# Minibinder edits against gluconokinase

The binder covers a stretch of gluconokinase, from Pseudomonadota, where aromatic and aliphatic side chains lie among charged ones, many of them basic. It is a helical protein of 74 residues, and its second helix supplies much of the contact.

Target sequence: MIVIIMGVAGSGKTTIGKQLAARLGCGFSDADEFHSEANKQKMARGIALDDEDRQPWLEAMRDAIKAQRKQGHDWVFACSALKRRYRQLLSGGDEQVMWVYLDGSEDLLLERLTKRAGHFFDPRLLRSQLQTLEAPREDEAIRVDITPSPEEIVETLMKRLSRAEASG

Starting binder: MFEEEVAEIRRLLDEGRAREARNRLDDLVFMAEPASNFLLRGEAPDEERYVREYAEVLRDIEEMFRRLRELEAQ

A model of the two together, with the target as the first chain:
């Protein structure tokens, strides 16, 4: 079972993803792990990224997903995946990939980001992500409200992933 | 940071090419999203310059979304 956790900044993708992977007894990968070192250095120096920089990031993550699927491994990935086009690239129509959408209000997300990130967080990123977001349909992802604690969210996910896997 | 892409998106907006501008702008937001984590990890060689430049890109992105929405409403 491959699980991809999506959502905007502050939704808790990494925290939930790590806890879920621990409960499933499997590995966890964050989308940030798939940025090339060259792209990280370009961003640090203010050098523009081009189309050849953007697409390989998603393709590297897609290839990692395929590799875990091919080996029959369970794995949890975290990626914002805000557009349907991104989600389609990552899952490739594989019905065995389970999408989870962490859904929260802008006010709650801002509150959490301010507390966690301090002066490094710019609220304009969250607003821009909300302008980009193409929320998944009910048949595309398991939608989970982020108001409960991470532990409660993971408990809910364990139950819903078991039910969804049995139906698929 | 991202000056060439910002310039290209502005050109598309000036030309009324809303669909192309939206696709590029959405991709720019995706490419900009790791910057706060990059800063938190201490990977920026000049933190104050990086924070300033990141803020500038985000202001440009907001302005371009405003223009895009106006264009799409036509």
């Amino acid at each position: 079972m491959i699980v991809i956790i999506m959502g905007v900044a502050g939704s808790g993708k990494t925290t939930i993803g790590k806890q879920l992977a621990a409960r499933l007894g499997c590995g966890f990968s964050d989308a940030d792990e798939f940025h090339s070192e060259a792209n990280k250095q370009k961003m640090a120096r203010g050098i523009a990224l081009d189309d050849e920089d953007r697409q390989p990031w998603l393709e590297a993550m897609r290839d990692a997903i395929k590799a875990q699927r091919k080996q029959g491994h369970d794995w949890v990935f975290a990626c914002s995946a805000l557009k349907r086009r991104y989600r389609q690239l990552l899952s490739g129509g594989d019905e065995q990939v389970m999408w989870v959408y962490l859904d929260g209000s802008e006010d709650l997300l801002l509150e959490r980001l301010t507390k966690r990130a301090g002066h490094f967080f710019d609220p304009r990123l969250l607003r821009s992500q909300l302008q980009t977001l193409e929320a998944p349909r009910e048949d595309e992802a398991i939608r989970v409200d982020i108001t409960p604690s991470p532990e409660e969210i993971v408990e809910t996910l364990m139950k819903r992933l078991s039910r969804a896997e049995a139906s698929g | 940071m991202f000056e060439e892409e910002v310039a290209e998106i502005r050109r598309l907006l000036d030309e009324g090419r809303a669909r192309e501008a939206r696709n590029r702008l959405d991709d720019l937001v995706f490419m900009a999203e790791p910057a706060s984590n990059f800063l938190l990890r201490g990977e920026a060689p000049d933190e104050e310059r990086y924070v300033r430049e990141y803020a500038e890109v985000l202001r440009d992105i907001e302005e371009m979304f405003r223009r895009l929405r106006e264009l799409e409403a036509q």

All structures and effects on binding here are computed, not measured. Each mutant is built on, and compared with, the best design so far, called the parent sequence. Edited residues are always the binder's.

## 1. p.Val29Phe + p.Pro34Ala + p.Phe38Tyr + p.Arg41Gln

In helix 2, Val29 rests on target Ser128 and Gln129, and Pro34 on target His35 and Trp57. Phe38 grazes target Lys40 and Ala44, while Arg41 pairs with target Asp32.

As for this mutant, predicted binding ends up far worse, and the parent sequence stays. No reliable pose emerges. Crowding at position 29 or the loss of Arg41's charge could be responsible, but neither edit is isolated.

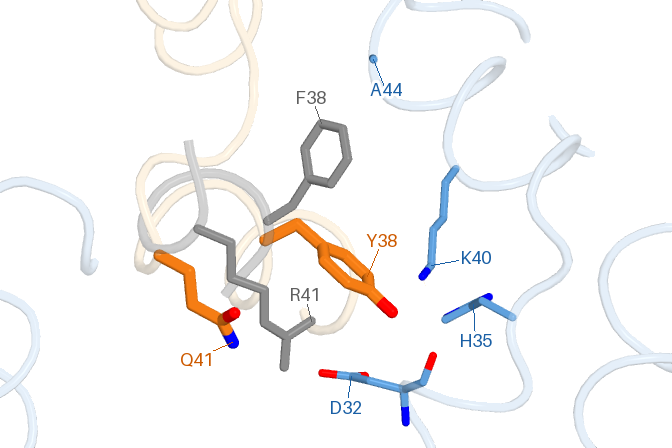
Edits p.Phe38Tyr and p.Arg41Gln, overlaid on the earlier pose near target Asp32, Lys40 and Ala44, with old side chains gray, new ones orange and target residues blue. Here and below, any dashes link polar atoms that lie close in one sampled model; the text counts only contacts that most of the models share.

## 2. p.Glu5Asp + p.Arg49Gln

Glu5, in helix 1, forms a salt bridge with target Arg54. Arg49, in helix 3, skims target Ala44 and Arg45.

Introducing these edits is predicted to leave binding intact, and neither is kept. The shorter Asp5 trades the bridge for packing on target Ala48 and Leu49 and a hydrogen bond to the latter's backbone, which may compensate. Gln49 has no lasting contact.

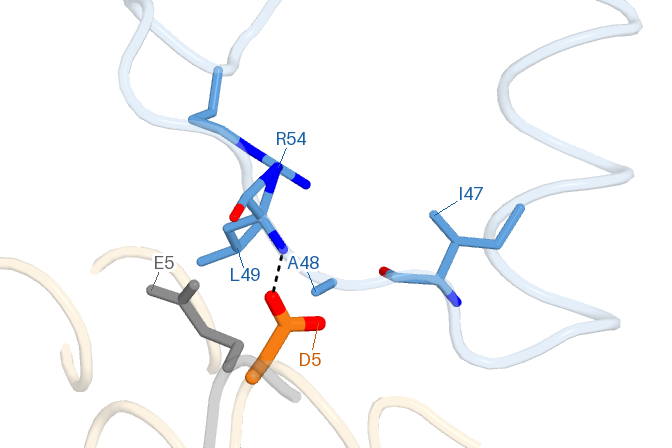
Edit p.Glu5Asp near target Ala48, Leu49 and Arg54.

## 3. p.Leu40Glu

Leu40, late in helix 2, lies against target Ala117.

The models suggest this edit strengthens binding, and it enters the parent sequence. Glu40 only brushes target Arg116 and Phe120, while binder Met31 gains contact with target Asp53. These contacts do not explain the gain.

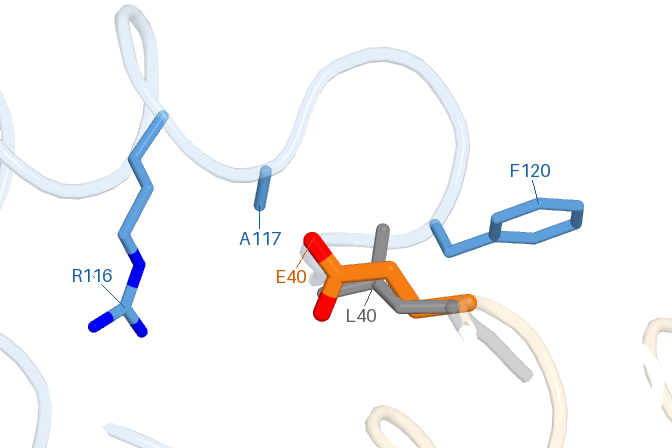
Edit p.Leu40Glu near target Arg116, Ala117 and Phe120.

## 4. p.Pro34Gln + p.Leu58Met

Pro34 now touches target His35 and Met43. Leu58, in helix 3, sits on target Asp122, Arg124 and Leu125.

With this pair, the binder is expected to bind better, and both edits carry forward. Gln34 hydrogen-bonds to target His35 and keeps the Met43 contact, while Met58 still meets target Arg124 and Leu125. Replacing a mid-helix proline with a hydrogen-bonding residue may help, though the two edits cannot be separated.

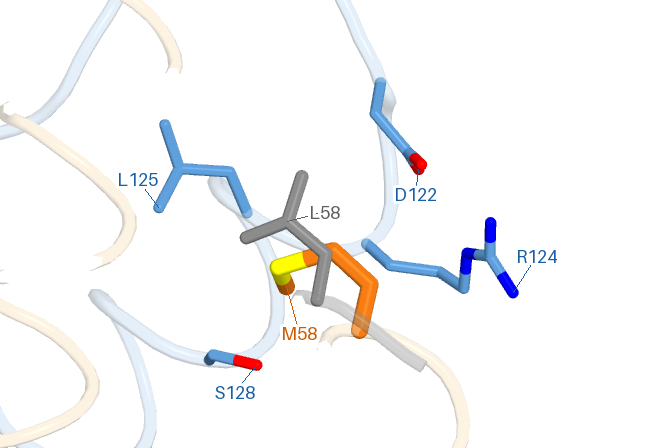
Edit p.Leu58Met near target Asp122, Arg124 and Leu125.

## 5. p.Pro45Trp + p.Tyr50Val

Pro45, in the loop after helix 2, leans on target Ala44. Tyr50, in helix 3, touches the same residue and hydrogen-bonds to the backbone of target Met43.

These edits should leave modelled binding about the same, so the parent sequence stands. Trp45 makes a backbone hydrogen bond with target Ala44 and lies against target Arg45, while Val50 meets target Gly46. The new bond may offset the lost one.

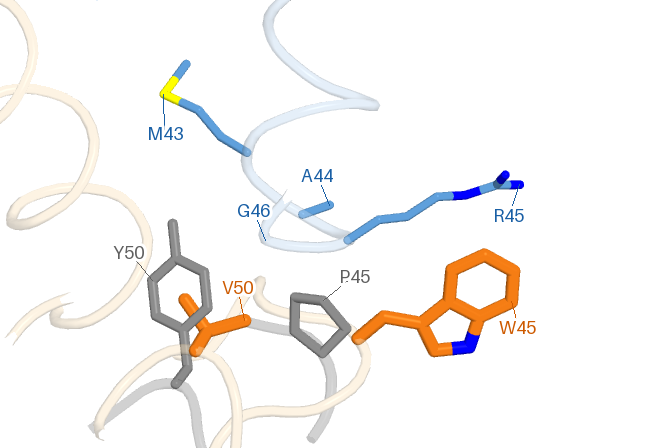
Edits p.Pro45Trp and p.Tyr50Val near target Met43, Ala44, Arg45 and Gly46.

## 6. p.Asn23Asp

Asn23, in helix 2, just reaches target Lys83.

The prediction is that binding is unchanged, and the edit is set aside. Asp23 remains at the fringe of that lysine, probably too loosely placed to profit from its charge.

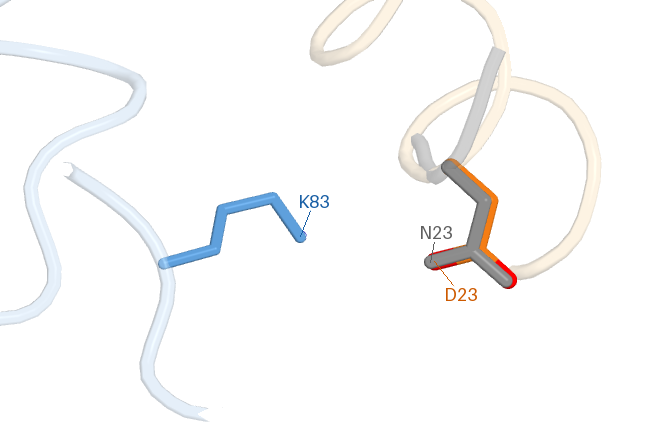
Edit p.Asn23Asp near target Lys83.

## 7. p.Pro45Glu

The binder's loop residue Pro45 contacts target Ala44.

As for this edit, predicted binding ends up about as before, and it is not adopted. Glu45 keeps the contact and, like Trp45, adds a backbone hydrogen bond. Proline lacks an amide hydrogen, which may explain why both replacements form the bond, but neither mutant gains overall.

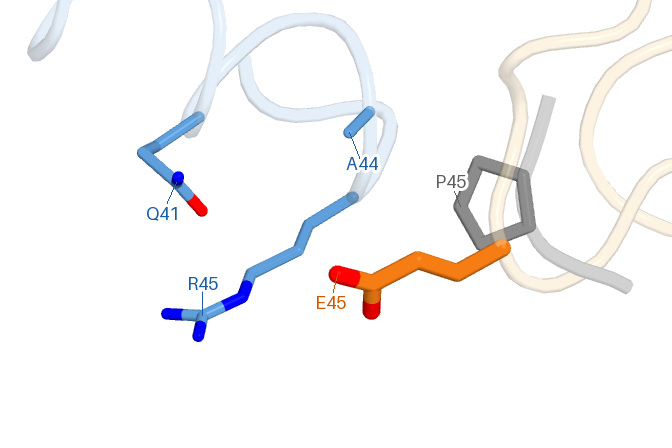
Edit p.Pro45Glu near target Gln41, Ala44 and Arg45.

## 8. p.Asn23Asp + p.Ala44Val + p.Pro45Glu + p.Ala55Ser

Asn23 grazes target Lys83, and Pro45 rests on target Ala44. The binder's own Ala44, in the loop, has no stable partner. Ala55, in helix 3, skims target Asp122 and Arg124.

Introducing all four is predicted to raise binding, and this mutant becomes the parent sequence. Ser55 hydrogen-bonds to target Arg124 through both side chain and backbone. Glu45 again bonds to the target backbone, while Asp23 and Val44 make only faint contact. Since the edits at 23 and 45 are neutral alone, the serine is a plausible contributor, though it is never tested by itself.

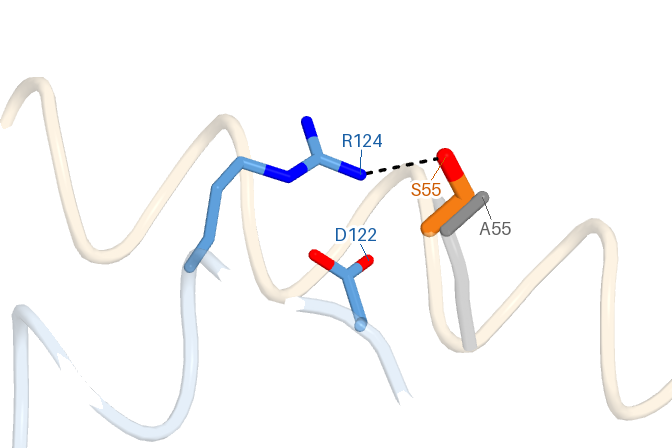
Edit p.Ala55Ser near target Asp122 and Arg124.

## 9. p.Glu40Ala

In the current parent sequence, Glu40 forms a salt bridge with target Arg116 and a hydrogen bond with target His119.

The models indicate that this edit leaves binding unchanged, and Glu40 stays. Ala40 loses both bonds and only brushes target His119 and Phe120. The bonds therefore seem dispensable, and the earlier gain may owe more to removing leucine than to adding charge.

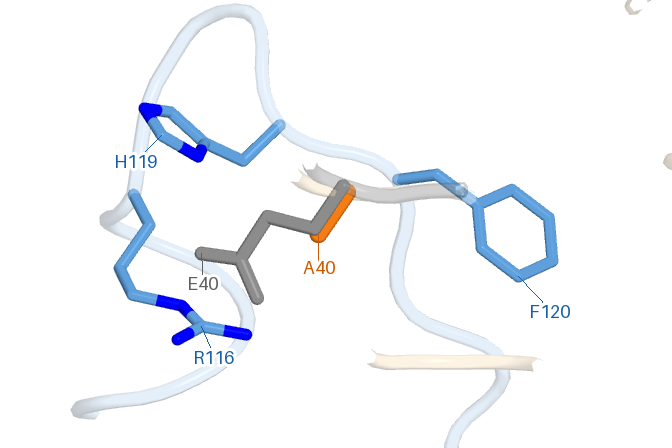
Edit p.Glu40Ala near target Arg116, His119 and Phe120.

## 10. p.Phe2Tyr + p.Glu33Ile + p.Glu40Arg + p.Glu43His

Phe2, near the N-terminus, covers target Gly46, Ile47 and Ala48. Glu33, in helix 2, hydrogen-bonds to target Ser80 and touches target Leu125. Glu40 pairs with target Arg116, and the loop residue Glu43 grazes target Ala44.

Here the binder is expected to bind far worse, and the edits are dropped. Tyr2 retains only target Ala48, and His43 stays marginal. Ile33 meets target Gln129 but cannot supply the bond to Ser80, while Arg40 brings positive charge close to target Arg116. Lost bonding and repulsion may both contribute.

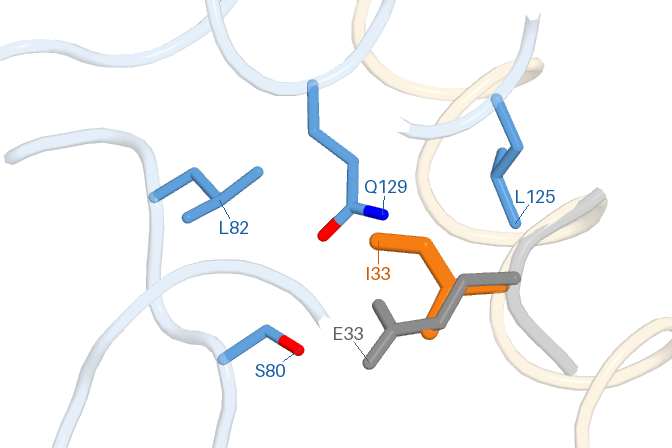
Edit p.Glu33Ile near target Ser80, Leu125 and Gln129.

## 11. p.Glu4Arg + p.Phe38Ala

Glu4, in helix 1, has no regular partner. Phe38 lies on target Lys40 and Met43.

Introducing this pair is predicted to preserve binding, and the parent sequence is retained. Neither new residue holds a contact, so the ring at position 38 appears to add little.

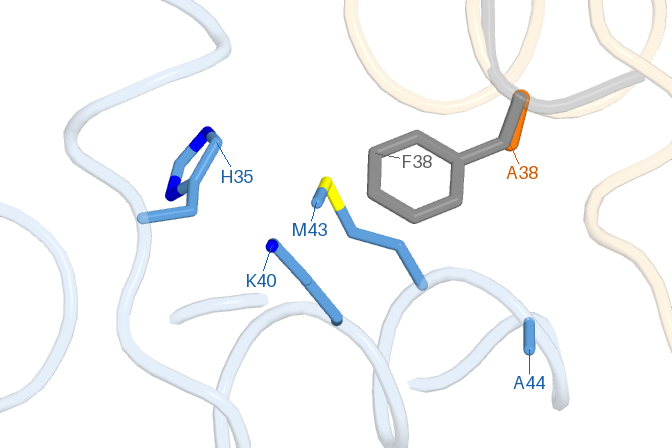
Edit p.Phe38Ala near target Lys40 and Met43.

## 12. p.Phe30Met + p.Glu40Ile

Phe30, in helix 2, nestles against target Trp57, Leu58 and Tyr86. Glu40 bonds to target Arg116 and His119.

The computed result is essentially unchanged binding, and neither edit is kept. Met30 still reaches target Trp57 and Tyr86, suggesting that a flexible hydrophobic chain can stand in for the ring. Ile40 only skims target Phe120, so hydrophobicity alone does not seem to account for leucine's poorer showing there.

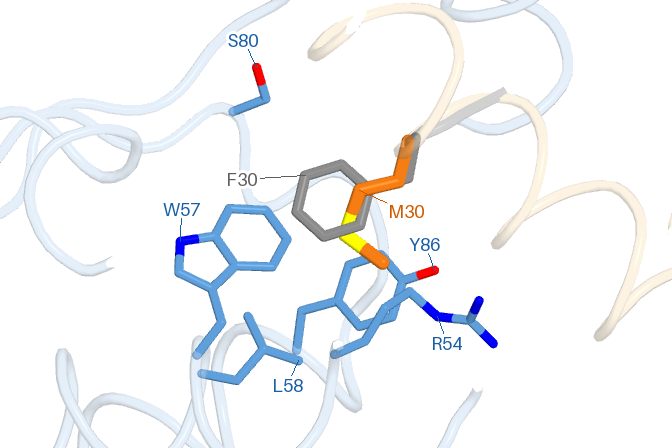
Edit p.Phe30Met near target Trp57, Leu58 and Tyr86.

## 13. p.Asp23Met + p.Asp27Glu + p.Glu33Ile + p.Glu45Ser

Asp23 grazes target Lys83 and Arg85. Asp27, in helix 2, forms salt bridges with target Arg54 and Arg85 and a hydrogen bond with target Tyr86. Glu33 bonds to target Ser80, and Glu45 meets target Ala44 and Arg45.

As for this mutant, modelled binding ends up far worse, and it is discarded. Glu27 preserves the bridges and hydrogen bond, Ser45 keeps the backbone bond, and Met23 makes no lasting contact. Ile33 again loses target Ser80. Its presence in two sharply weaker predictions makes it a suspect, although other edits accompany it both times.

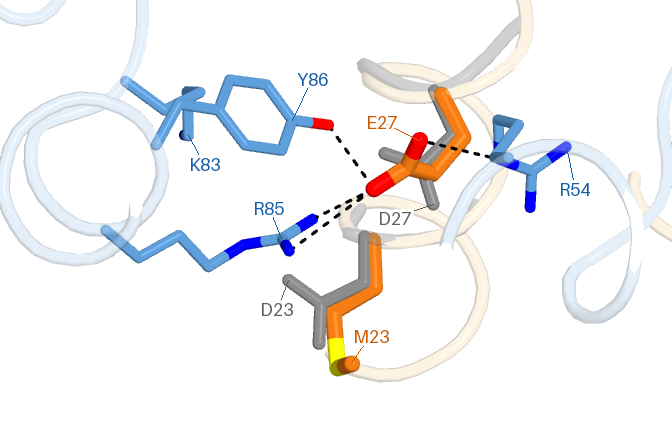
Edits p.Asp23Met and p.Asp27Glu near target Arg54, Lys83, Arg85 and Tyr86.

## 14. p.Asp27Glu + p.Arg69Tyr

Asp27 engages target Arg54, Arg85 and Tyr86, despite the like charge of nearby target Asp51. Arg69, in helix 3, hydrogen-bonds to target Gln131.

These edits are expected to leave binding intact, and the parent sequence holds. Glu27 keeps the bridge to target Arg54 but loses Arg85 and Tyr86, while Tyr69 packs against target Gln131. Either acid seems acceptable at position 27.

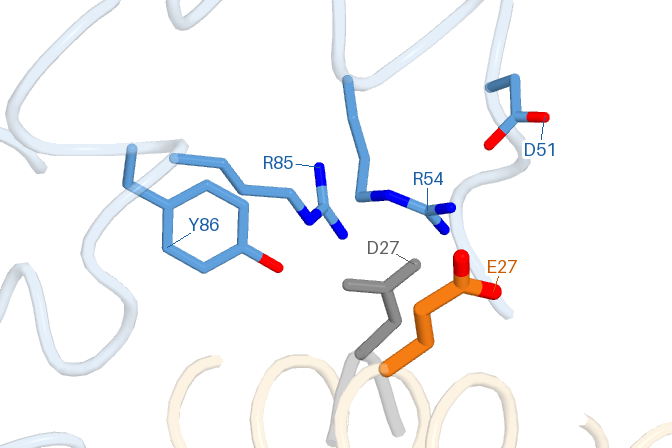
Edit p.Asp27Glu near target Asp51, Arg54, Arg85 and Tyr86.

## 15. p.Asp27Phe + p.Gln34Arg + p.Glu40Met + p.Glu45Gln

Asp27 bridges target Arg54 and Arg85, and Gln34 bonds to target His35 and touches Trp57. Glu40 pairs with target Arg116, while Glu45 contacts target Ala44 and Arg45.

The models suggest this set weakens binding, so it is not carried forward. Phe27 lies against target Arg54 but forfeits both bridges. Arg34 swaps target His35 for a salt bridge with Asp32, Met40 rests on target Ala117, and Gln45 keeps its predecessor's contacts. Losing three acids against a basic surface may outweigh the new pairings.

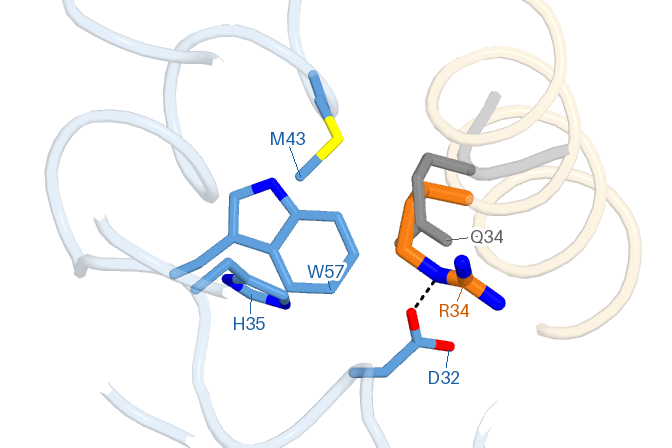
Edit p.Gln34Arg near target Asp32, His35 and Trp57.

## 16. p.Asp26Gln + p.Val29Ser + p.Phe30Trp + p.Glu62Phe

In helix 2, Asp26 pairs with target Lys83 and hydrogen-bonds to Thr132, Val29 touches target Ser128 and Gln129, and Phe30 meets target Trp57, Leu58 and Tyr86. Glu62, in helix 3, pairs with target Arg127.

With these edits, the binder is predicted to bind far worse, and the parent sequence remains. Gln26 and Phe62 lose their salt bridges, and Ser29 exchanges packing for a hydrogen bond to target Ser128. Trp30 keeps target Trp57 but leaves Leu58 and Tyr86 for His35, Leu49 and Arg54. Lost charge pairs and a displaced ring are both plausible causes.

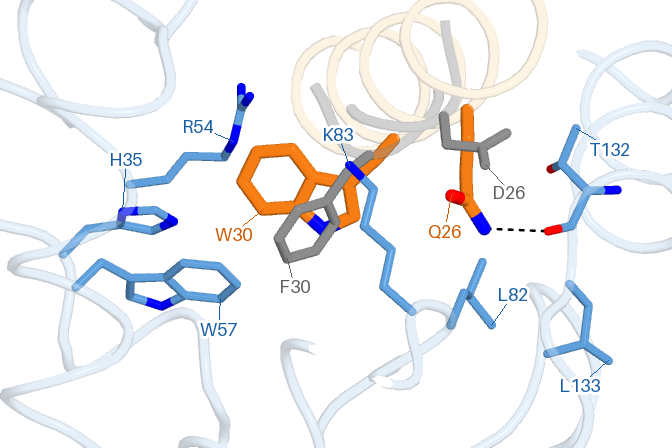
Edits p.Asp26Gln and p.Phe30Trp near target His35, Trp57, Lys83 and Thr132.

## The resulting design

Mutant 8 is the best overall, with a confidently modelled interface and far better predicted binding than the starting binder. It carries p.Asn23Asp + p.Pro34Gln + p.Leu40Glu + p.Ala44Val + p.Pro45Glu + p.Ala55Ser + p.Leu58Met.

Final binder: MFEEEVAEIRRLLDEGRAREARDRLDDLVFMAEQASNFLERGEVEDEERYVREYSEVMRDIEEMFRRLRELEAQ

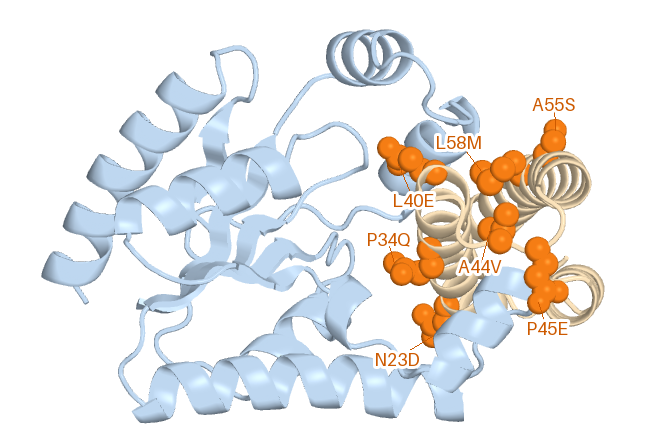
The final complex, with the target pale blue, the binder pale orange and side chains that differ from the start as orange spheres.

## What the target wants

The predictions favor a hydrophobic center flanked by acids. Binder position 30 suits phenylalanine or methionine against target Trp57 and Tyr86, with Val29 and Met31 packing alongside. Acids at binder positions 26, 27 and 62 meet target Lys83, Arg54 and Arg85, and Arg127, respectively.

The favored design also bonds Glu33 to target Ser80, Gln34 to target His35, Arg41 to target Asp32 and Ser55 to target Arg124, with Met58 resting on target Leu125. These preferences come from combined edits, so individual contributions are uncertain. Binder positions 38 and 45 look permissive, and position 40 accepts glutamate, alanine or isoleucine.

The predictions argue against leucine at binder position 40. More tentatively, they disfavor arginine there, isoleucine at 33, bulkier rings at 29 or 30, and removing the acids that face the target's basic residues.